# Substitutions in a minibinder against a Neisseriaceae toxin-antitoxin repressor

The most distinctive residue of this site was a tryptophan on a beta strand of the target, next to a phenylalanine and just ahead of a helix. The target was the cytotoxic translational repressor of a toxin-antitoxin stability system from Neisseriaceae, or possibly one domain of it.

Target sequence: MPKVFWTPKATKQLLKIDPKNRAAISNKAKSLSAFPDVEADIKKMAGMADTYRLRVGNYRLIFQWQKNQEPHIIEIQQVETRQSVYKN

Starting minibinder: NPIEGETPAERRRRLNRIYFKHYARILETLEAPAGPKERRAILDFLEQEFNDIEDPVLKARLLALLKAHRQ

Here is the predicted structure of the unmutated complex.
Amino acid sequence: MPKVFWTPKATKQLLKIDPKNRAAISNKAKSLSAFPDVEADIKKMAGMADTYRLRVGNYRLIFQWQKNQEPHIIEIQQVETRQSVYKN
Amino acid sequence: NPIEGETPAERRRRLNRIYFKHYARILETLEAPAGPKERRAILDFLEQEFNDIEDPVLKARLLALLKAHRQ
């Protein structure tokens, strides 16, 4: 099973979010331990190697799937609001 | 996919090393730039994450490291 961890950047972004939504996002991120067999709103990001986004309500998580080792690593690189996603 | 020839015990040790290295680096990085409020919030978040760890040896090591950073 893939192992999920958070970069320092993503952790700082998560901590700017209120505790209730922070917990919801963190819990949803744990489902990525079953990636790619996860039934969730996930899309691959064009132009970026092995990079995906997971939508959690008004937020998105940007993560990289690192497959060159066992276990695979799911690295959560950014947590952004839906507003930031639309501007990007 | 298991590494060829790796025992379950060797796999557990390798996974624990990956986890410990990751969180030790987070703690070192956040220590340098964080203000008191941000630092407290990050440490509280990490404590919640560490309390969910099933491997008792890894959990104990990470919680001890966290406690040292709260000083």

All structures and outcomes were computed rather than measured, with each change in predicted binding reflecting how a structure prediction model rated that variant's interface. Every round began from the best design so far, called the baseline, and "position" always refers to the binder.

## Round 1: position 30

The first substitution was L to W at position 30, in the binder's first helix. The starting design could not be placed reliably on the target, so the leucine's contacts were unknown.

The variant ranked higher and became the baseline. W30 rested against target P8, possibly because a flat indole suits a proline ring, though there was no earlier interface to compare.

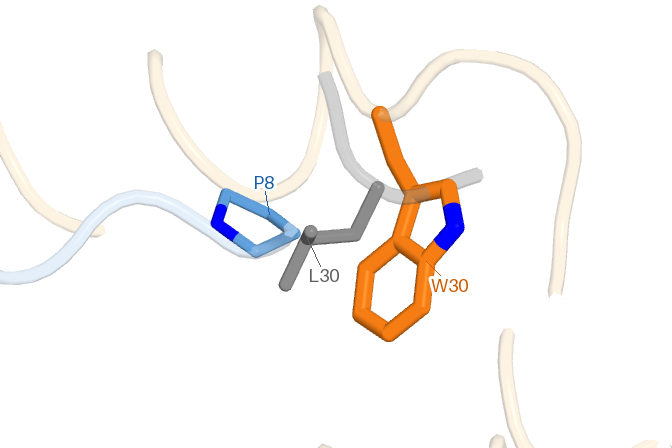
L to W at position 30 near target P8, with the old binder laid onto the new pose, the old side chain gray, the new one orange and target residues blue. Dashes in these pictures mark polar contacts in a single prediction; the text goes by what most predictions agree on, which may be fewer bonds.

## Round 2: positions 15 and 46

This round combined L to Y at position 15, in the first helix, with L to Y at position 46, in the second. L15 had leaned on target P71, while L46 only grazed target W6 and T11.

The pair gave a predicted gain and was carried forward. Y15 lay against target E70 and P71 and hydrogen-bonded to E70, while Y46 hydrogen-bonded to the backbone of target W6. Binder E38 gained a salt bridge to target K12, and binder D52 lost one to target K3. Tyrosine's longer reach and hydroxyl probably helped, but neither substitution could be credited alone.

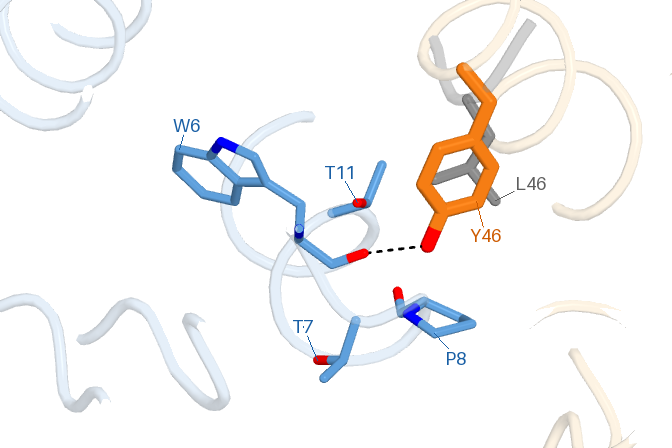
L to Y at position 46, with target W6, T7, P8 and T11.

## Round 3: positions 45, 46 and 49

The second helix received F to E at position 45, Y to N at position 46 and E to Y at position 49. F45 had nestled among target W6, T11 and L14, Y46 had bonded to the W6 backbone, and E49 had brushed W6.

A large predicted loss followed, and the baseline stood. The variant had no dependable placement. Putting a carboxylate into a largely nonpolar patch was a plausible cause, although the other two changes may have contributed.

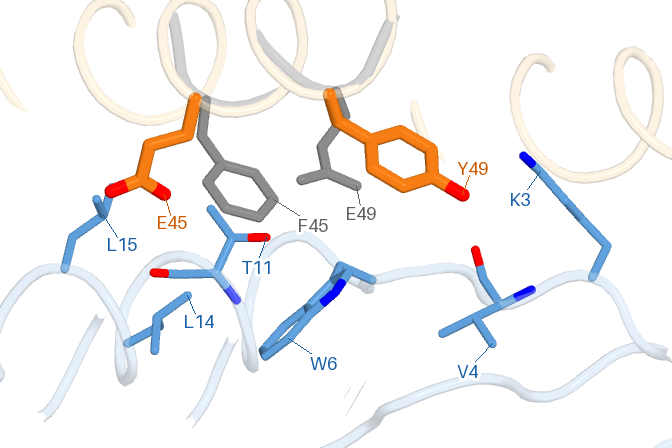
F to E at position 45 and E to Y at position 49, laid onto the earlier design's pose, with target K3, V4, W6, T11, L14 and L15.

## Round 4: position 46

Y to F at position 46 removed the hydroxyl from a residue that hydrogen-bonded to the backbone of target W6.

The variant ranked about level with the baseline, so tyrosine stayed. F46 sat against target W6 and P8, suggesting that ring packing could stand in for the hydrogen bond.

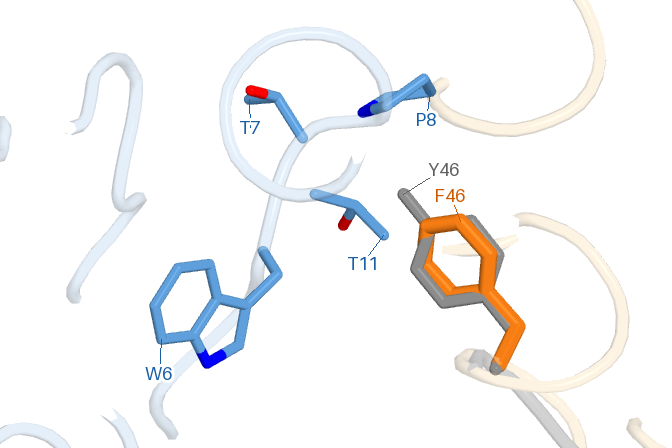
Y to F at position 46, with target W6, T7, P8 and T11.

## Round 5: position 23

Next came Y to H at position 23, where the first helix's tyrosine lay against target F5.

This scored far below the baseline and was dropped. H23 still met F5, while binder Y19 gained a hydrogen bond to the backbone of target V4 and left target P71. The smaller, more polar ring probably covered F5 less well.

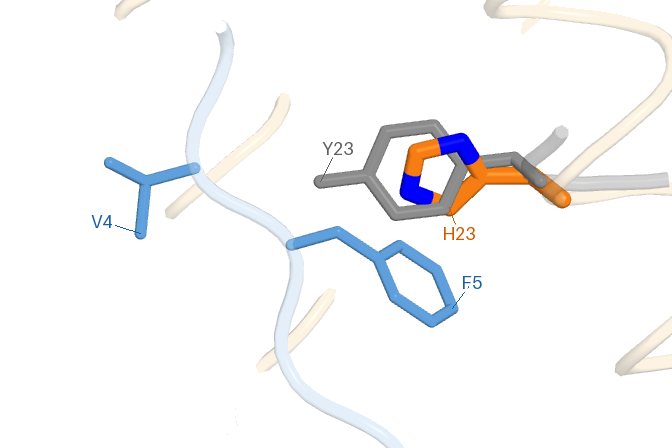
Y to H at position 23, with target V4 and F5.

## Round 6: position 18

I to Q at position 18 replaced a first-helix residue in contact with target P71.

The design ranked lower, and isoleucine was retained. Q18 hydrogen-bonded to the backbone of target E70, but binder R14 lost its own bond to that backbone. The binder apparently traded one hydrogen bond for another while giving up nonpolar contact.

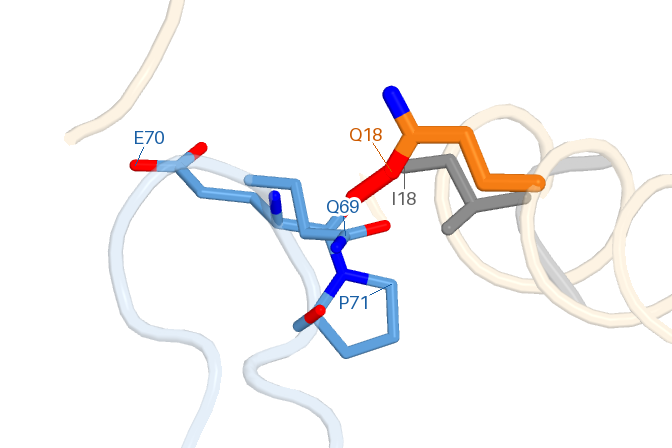
I to Q at position 18, with target Q69, E70 and P71.

## Round 7: position 23

The tyrosine beside target F5 was changed again, with Y to R at position 23.

The predicted loss was large, and Y23 stayed. The model could no longer settle on a pose. Together with the histidine result, this suggested that F5 favored a large, mostly nonpolar ring as its neighbor.

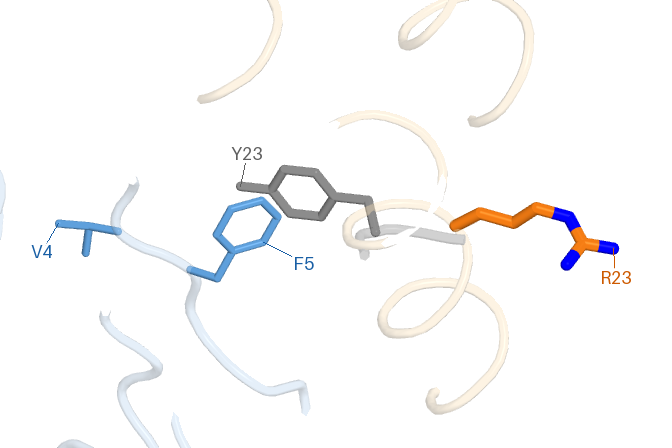
Y to R at position 23, with target V4 and F5.

## Round 8: positions 14, 34 and 46

The substitutions were R to I at position 14, A to S at position 34 and Y to V at position 46. R14, in the first helix, had hydrogen-bonded to the backbone of target E70, and Y46 to that of target W6. A34 sat in a loop without lasting target contact.

The combination ranked far lower and was discarded. Its placement was uncertain. Removing hydrogen-bonding side chains from both helices may have been responsible, but the effects could not be separated.

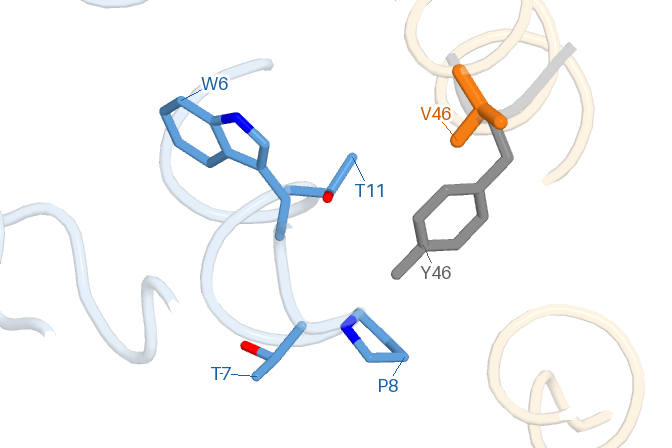
Y to V at position 46, with target W6, T7, P8 and T11.

## Round 9: positions 22 and 24

H to K at position 22 came with A to R at position 24, both in the first helix. H22 had touched target F5 and I73 and hydrogen-bonded to target E75, whereas A24 had no regular partner on the target.

The pair scored below the baseline and was not kept. K22 preserved both packing contacts and formed a salt bridge with E75, and R24 found no consistent contact. Binder Y19 slipped off target P71, which may have outweighed any benefit from the charge pair.

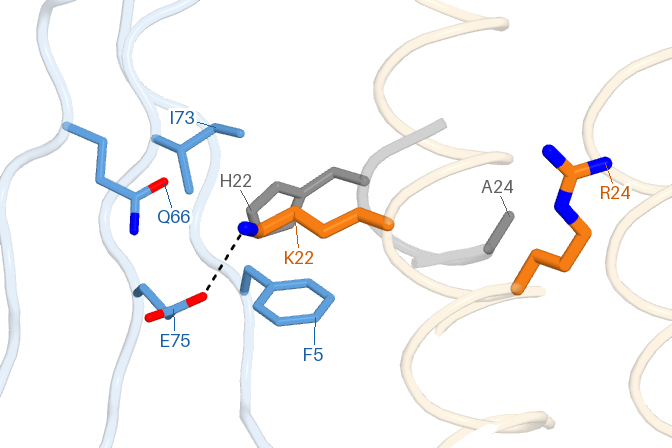
H to K at position 22 and A to R at position 24, with target F5, Q66, I73 and E75.

## Round 10: positions 1, 46 and 49

This variant carried N to R at position 1, Y to I at position 46 and E to Y at position 49. N1, in the terminal loop, had skimmed target E70. Y46 had bonded to the backbone of target W6, a residue that E49 only just reached.

It fell far below the baseline, which was unchanged. No trustworthy pose emerged. As in rounds 3 and 8, position 46 had lost its ring, making that a reasonable suspect, but other substitutions accompanied it each time.

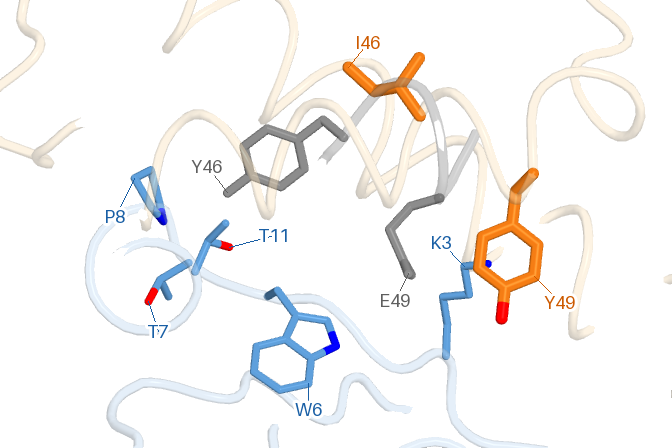
Y to I at position 46 and E to Y at position 49, laid onto the earlier design's pose, with target K3, W6, T7, P8 and T11.

## Round 11: position 45

F to H at position 45 altered only the ring that sat among target W6, T11 and L14.

The result was a large predicted loss, so phenylalanine remained. The binder could not be positioned with confidence. This patch seemed to need a hydrophobic partner, which also fitted the glutamate variant of round 3.

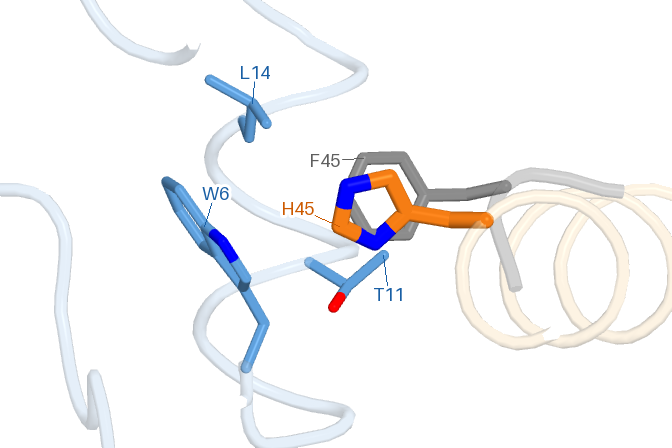
F to H at position 45, with target W6, T11 and L14.

## Round 12: position 30

W to L at position 30 restored the starting residue in place of the tryptophan resting on target P8.

The reversal scored above the baseline and replaced it. L30 touched P8 too, so the contacts did not explain the gain. Given round 1, the preference here probably depended on context, since Y15 and Y46 had arrived in between.

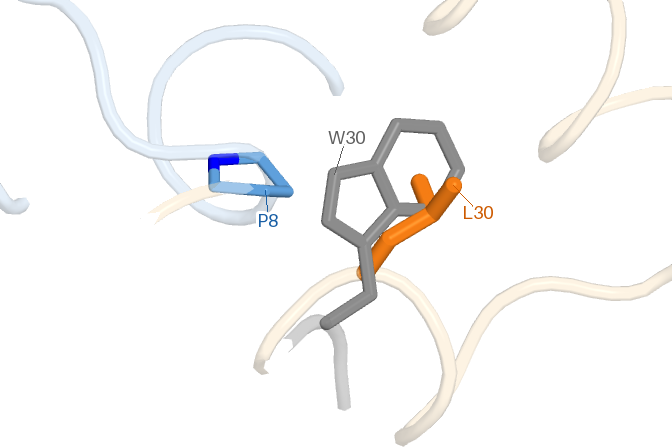
W to L at position 30, with target P8.

## Round 13: position 26

I to L at position 26 swapped isomers at a first-helix site touching target F5.

This brought a predicted gain and was adopted. L26 kept F5 and also reached target T7 and P8. Leucine branches farther from the backbone and generally suits helices better, and either property may have helped.

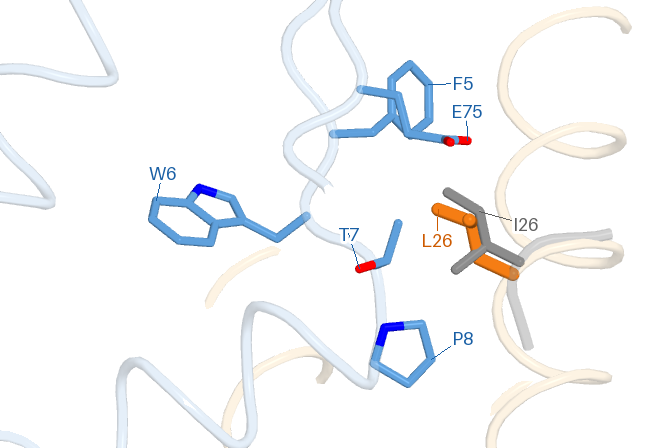
I to L at position 26, with target F5, W6, T7, P8 and E75.

## Round 14: position 22

H to K at position 22 was now made alone. The histidine had still been lying against target F5 and I73 and hydrogen-bonding to target E75.

The variant ranked far lower and was set aside. K22 kept the packing and made a salt bridge to E75, but other contacts rearranged. Binder I18 moved from target Q69 to P71, binder Y19 exchanged contact with target F5 for a hydrogen bond to the V4 backbone, and binder E49 bonded to target S26. Binder R14 lost its bond to the backbone of target E70. Accommodating lysine here may have cost more than the salt bridge returned.

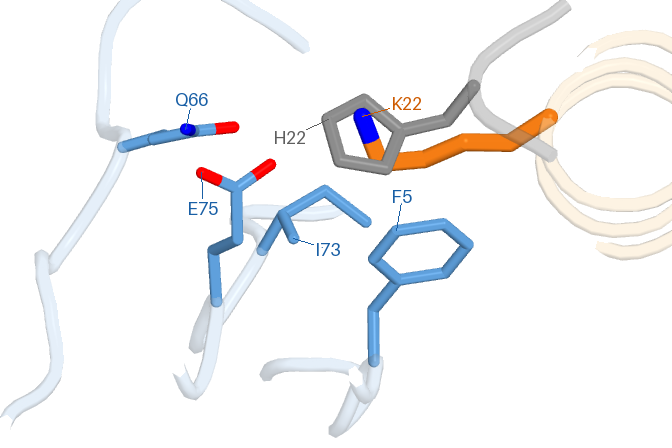
H to K at position 22, with target F5, Q66, I73 and E75.

## Round 15: position 15

The substitution was Y to V at position 15. The tyrosine had covered target E70 and P71 and hydrogen-bonded to E70.

A large predicted loss left Y15 in place. V15 made no stable target contact, and the pose shifted. Binder R14 lost its hydrogen bond and salt bridge to target E70, binder I18 left target Q69, and both met P71 instead. Binder R17 took up a bond to the E70 backbone. Valine was probably too short to reach this loop.

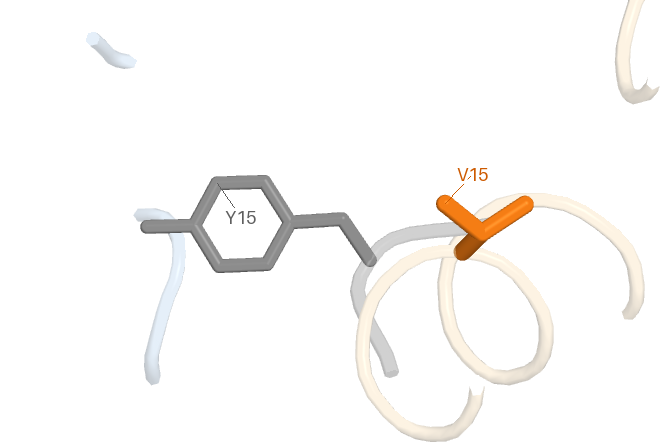
Y to V at position 15, with the old binder laid onto the new pose and no target residue close enough to draw.

## Round 16: position 46

Y to W at position 46 enlarged a residue that bonded to the backbone of target W6 and by now also touched target P8.

It scored far below the baseline and was rejected. W46 kept both interactions and added a hydrogen bond to target T11, so the contacts did not account for the loss. The indole may have been too bulky for a space that accepted tyrosine or phenylalanine.

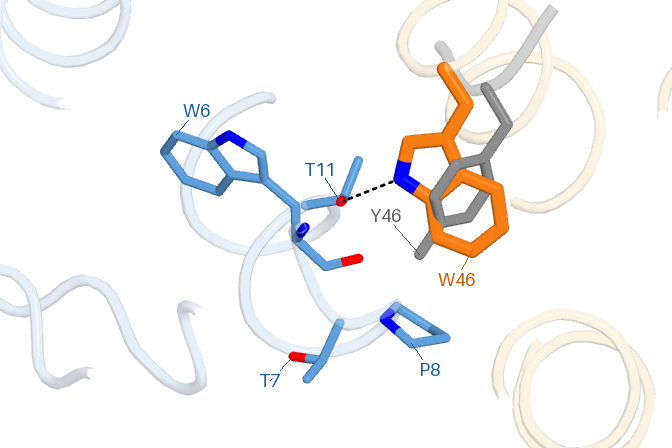
Y to W at position 46, with target W6, T7, P8 and T11.

## Round 17: position 49

E to M at position 49 put a nonpolar chain where glutamate had made glancing contact with target W6.

The design ranked lower, so E49 stayed. M49 likewise only grazed W6. Binder R25 and T29 met target P8, and T29 also met target K12, but binder I18, H22 and L26 lost interactions with target Q69, E75 and F5, respectively. Methionine seemed to add little locally while disturbing the first helix's fit.

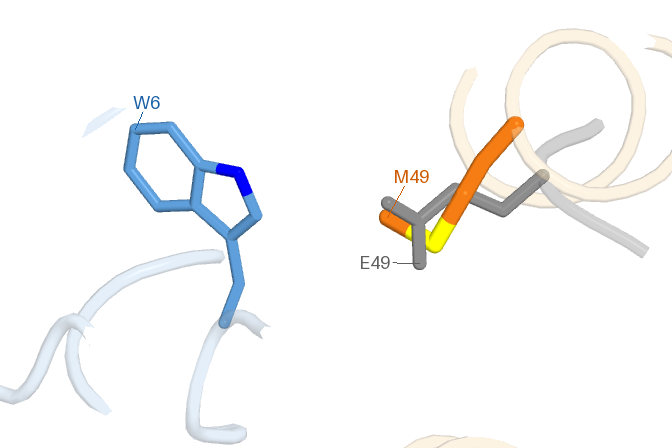
E to M at position 49, with target W6.

## Round 18: position 22

H to F at position 22 replaced the ring that touched target F5 and I73 and hydrogen-bonded to target E75.

The predicted loss was large, and the baseline held. F22 retained both nonpolar contacts but could not bond to E75, and binder I42 lost contact with target P8. Leaving that carboxylate without its polar partner was a likely cost.

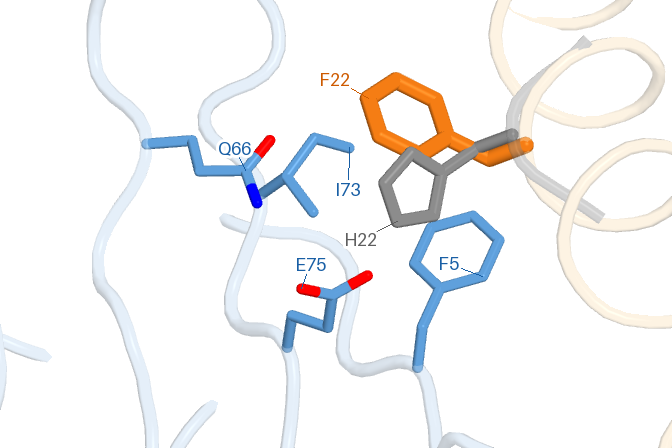
H to F at position 22, with target F5, Q66, I73 and E75.

## Round 19: positions 22, 26 and 31

The first helix received H to K at position 22, L to I at position 26 and E to L at position 31. H22 had engaged target F5, I73 and E75, L26 had spanned target F5, T7 and P8, and E31 had no persistent target contact.

The variant ranked higher and became the baseline. K22 lay along F5 and I73 with a salt bridge to E75, I26 touched F5 and P8, and L31 stayed off the interface. Binder I18 moved from target Q69 to P71, while binder Y23 and T29 picked up target K3 and P8, respectively. Binder R14 lost its bond to the backbone of target E70, and binder E38 stopped packing against target K12.

Lysine had accompanied I26 in the round 9 loss as well, so that pairing alone did not explain the gain. The differences at positions 24, 30 and 31 may have mattered, but no single substitution could take the credit.

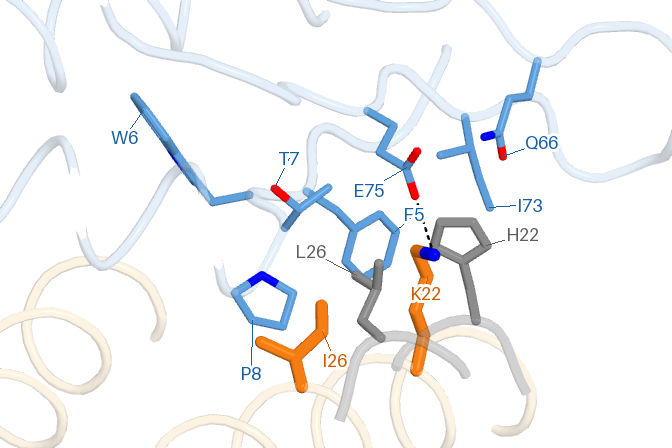
H to K at position 22 and L to I at position 26, with target F5, W6, T7, P8, Q66, I73 and E75.

## The final design and the target's preferences

The round 19 design was the best overall and ranked far above the start, differing from it by Y15, K22, L31 and Y46.

Final sequence: NPIEGETPAERRRRYNRIYFKKYARILETLLAPAGPKERRAILDFYEQEFNDIEDPVLKARLLALLKAHRQ

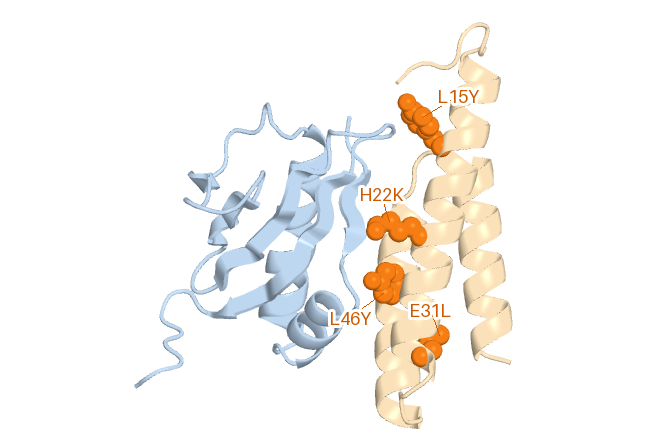
The whole final complex, with the target pale blue, the binder pale orange and side chains that differ from the start as orange spheres.

In this confidently modelled interface, the binder's first helix ran from target E70 and P71 across F5 to P8. The second helix covered target W6, T11, L14 and L15, with Y46 now hydrogen-bonding to T11. Binder E49 hydrogen-bonded to target S26, and binder D52 formed a salt bridge with target K30.

The predictions favored aromatic residues at the main contacts: tyrosine at position 15 for the target's loop, tyrosine at 23 for target F5, phenylalanine at 45 for the patch around target W6, and tyrosine or phenylalanine at 46. Around these, they favored aliphatic residues at 18, 26 and 30, with the choice at the latter two depending on context, and glutamate over methionine at 49. Position 22 did best with a side chain that both packed and offered target E75 a polar partner, either histidine or, in one combination only, lysine.

The predictions argued against histidine or charged residues at 23 and 45, a short side chain at 15, glutamine at 18, phenylalanine at 22 and tryptophan at 46. They also warned against judging a substitution by a new hydrogen bond or salt bridge alone, since several variants gained one and still ranked lower.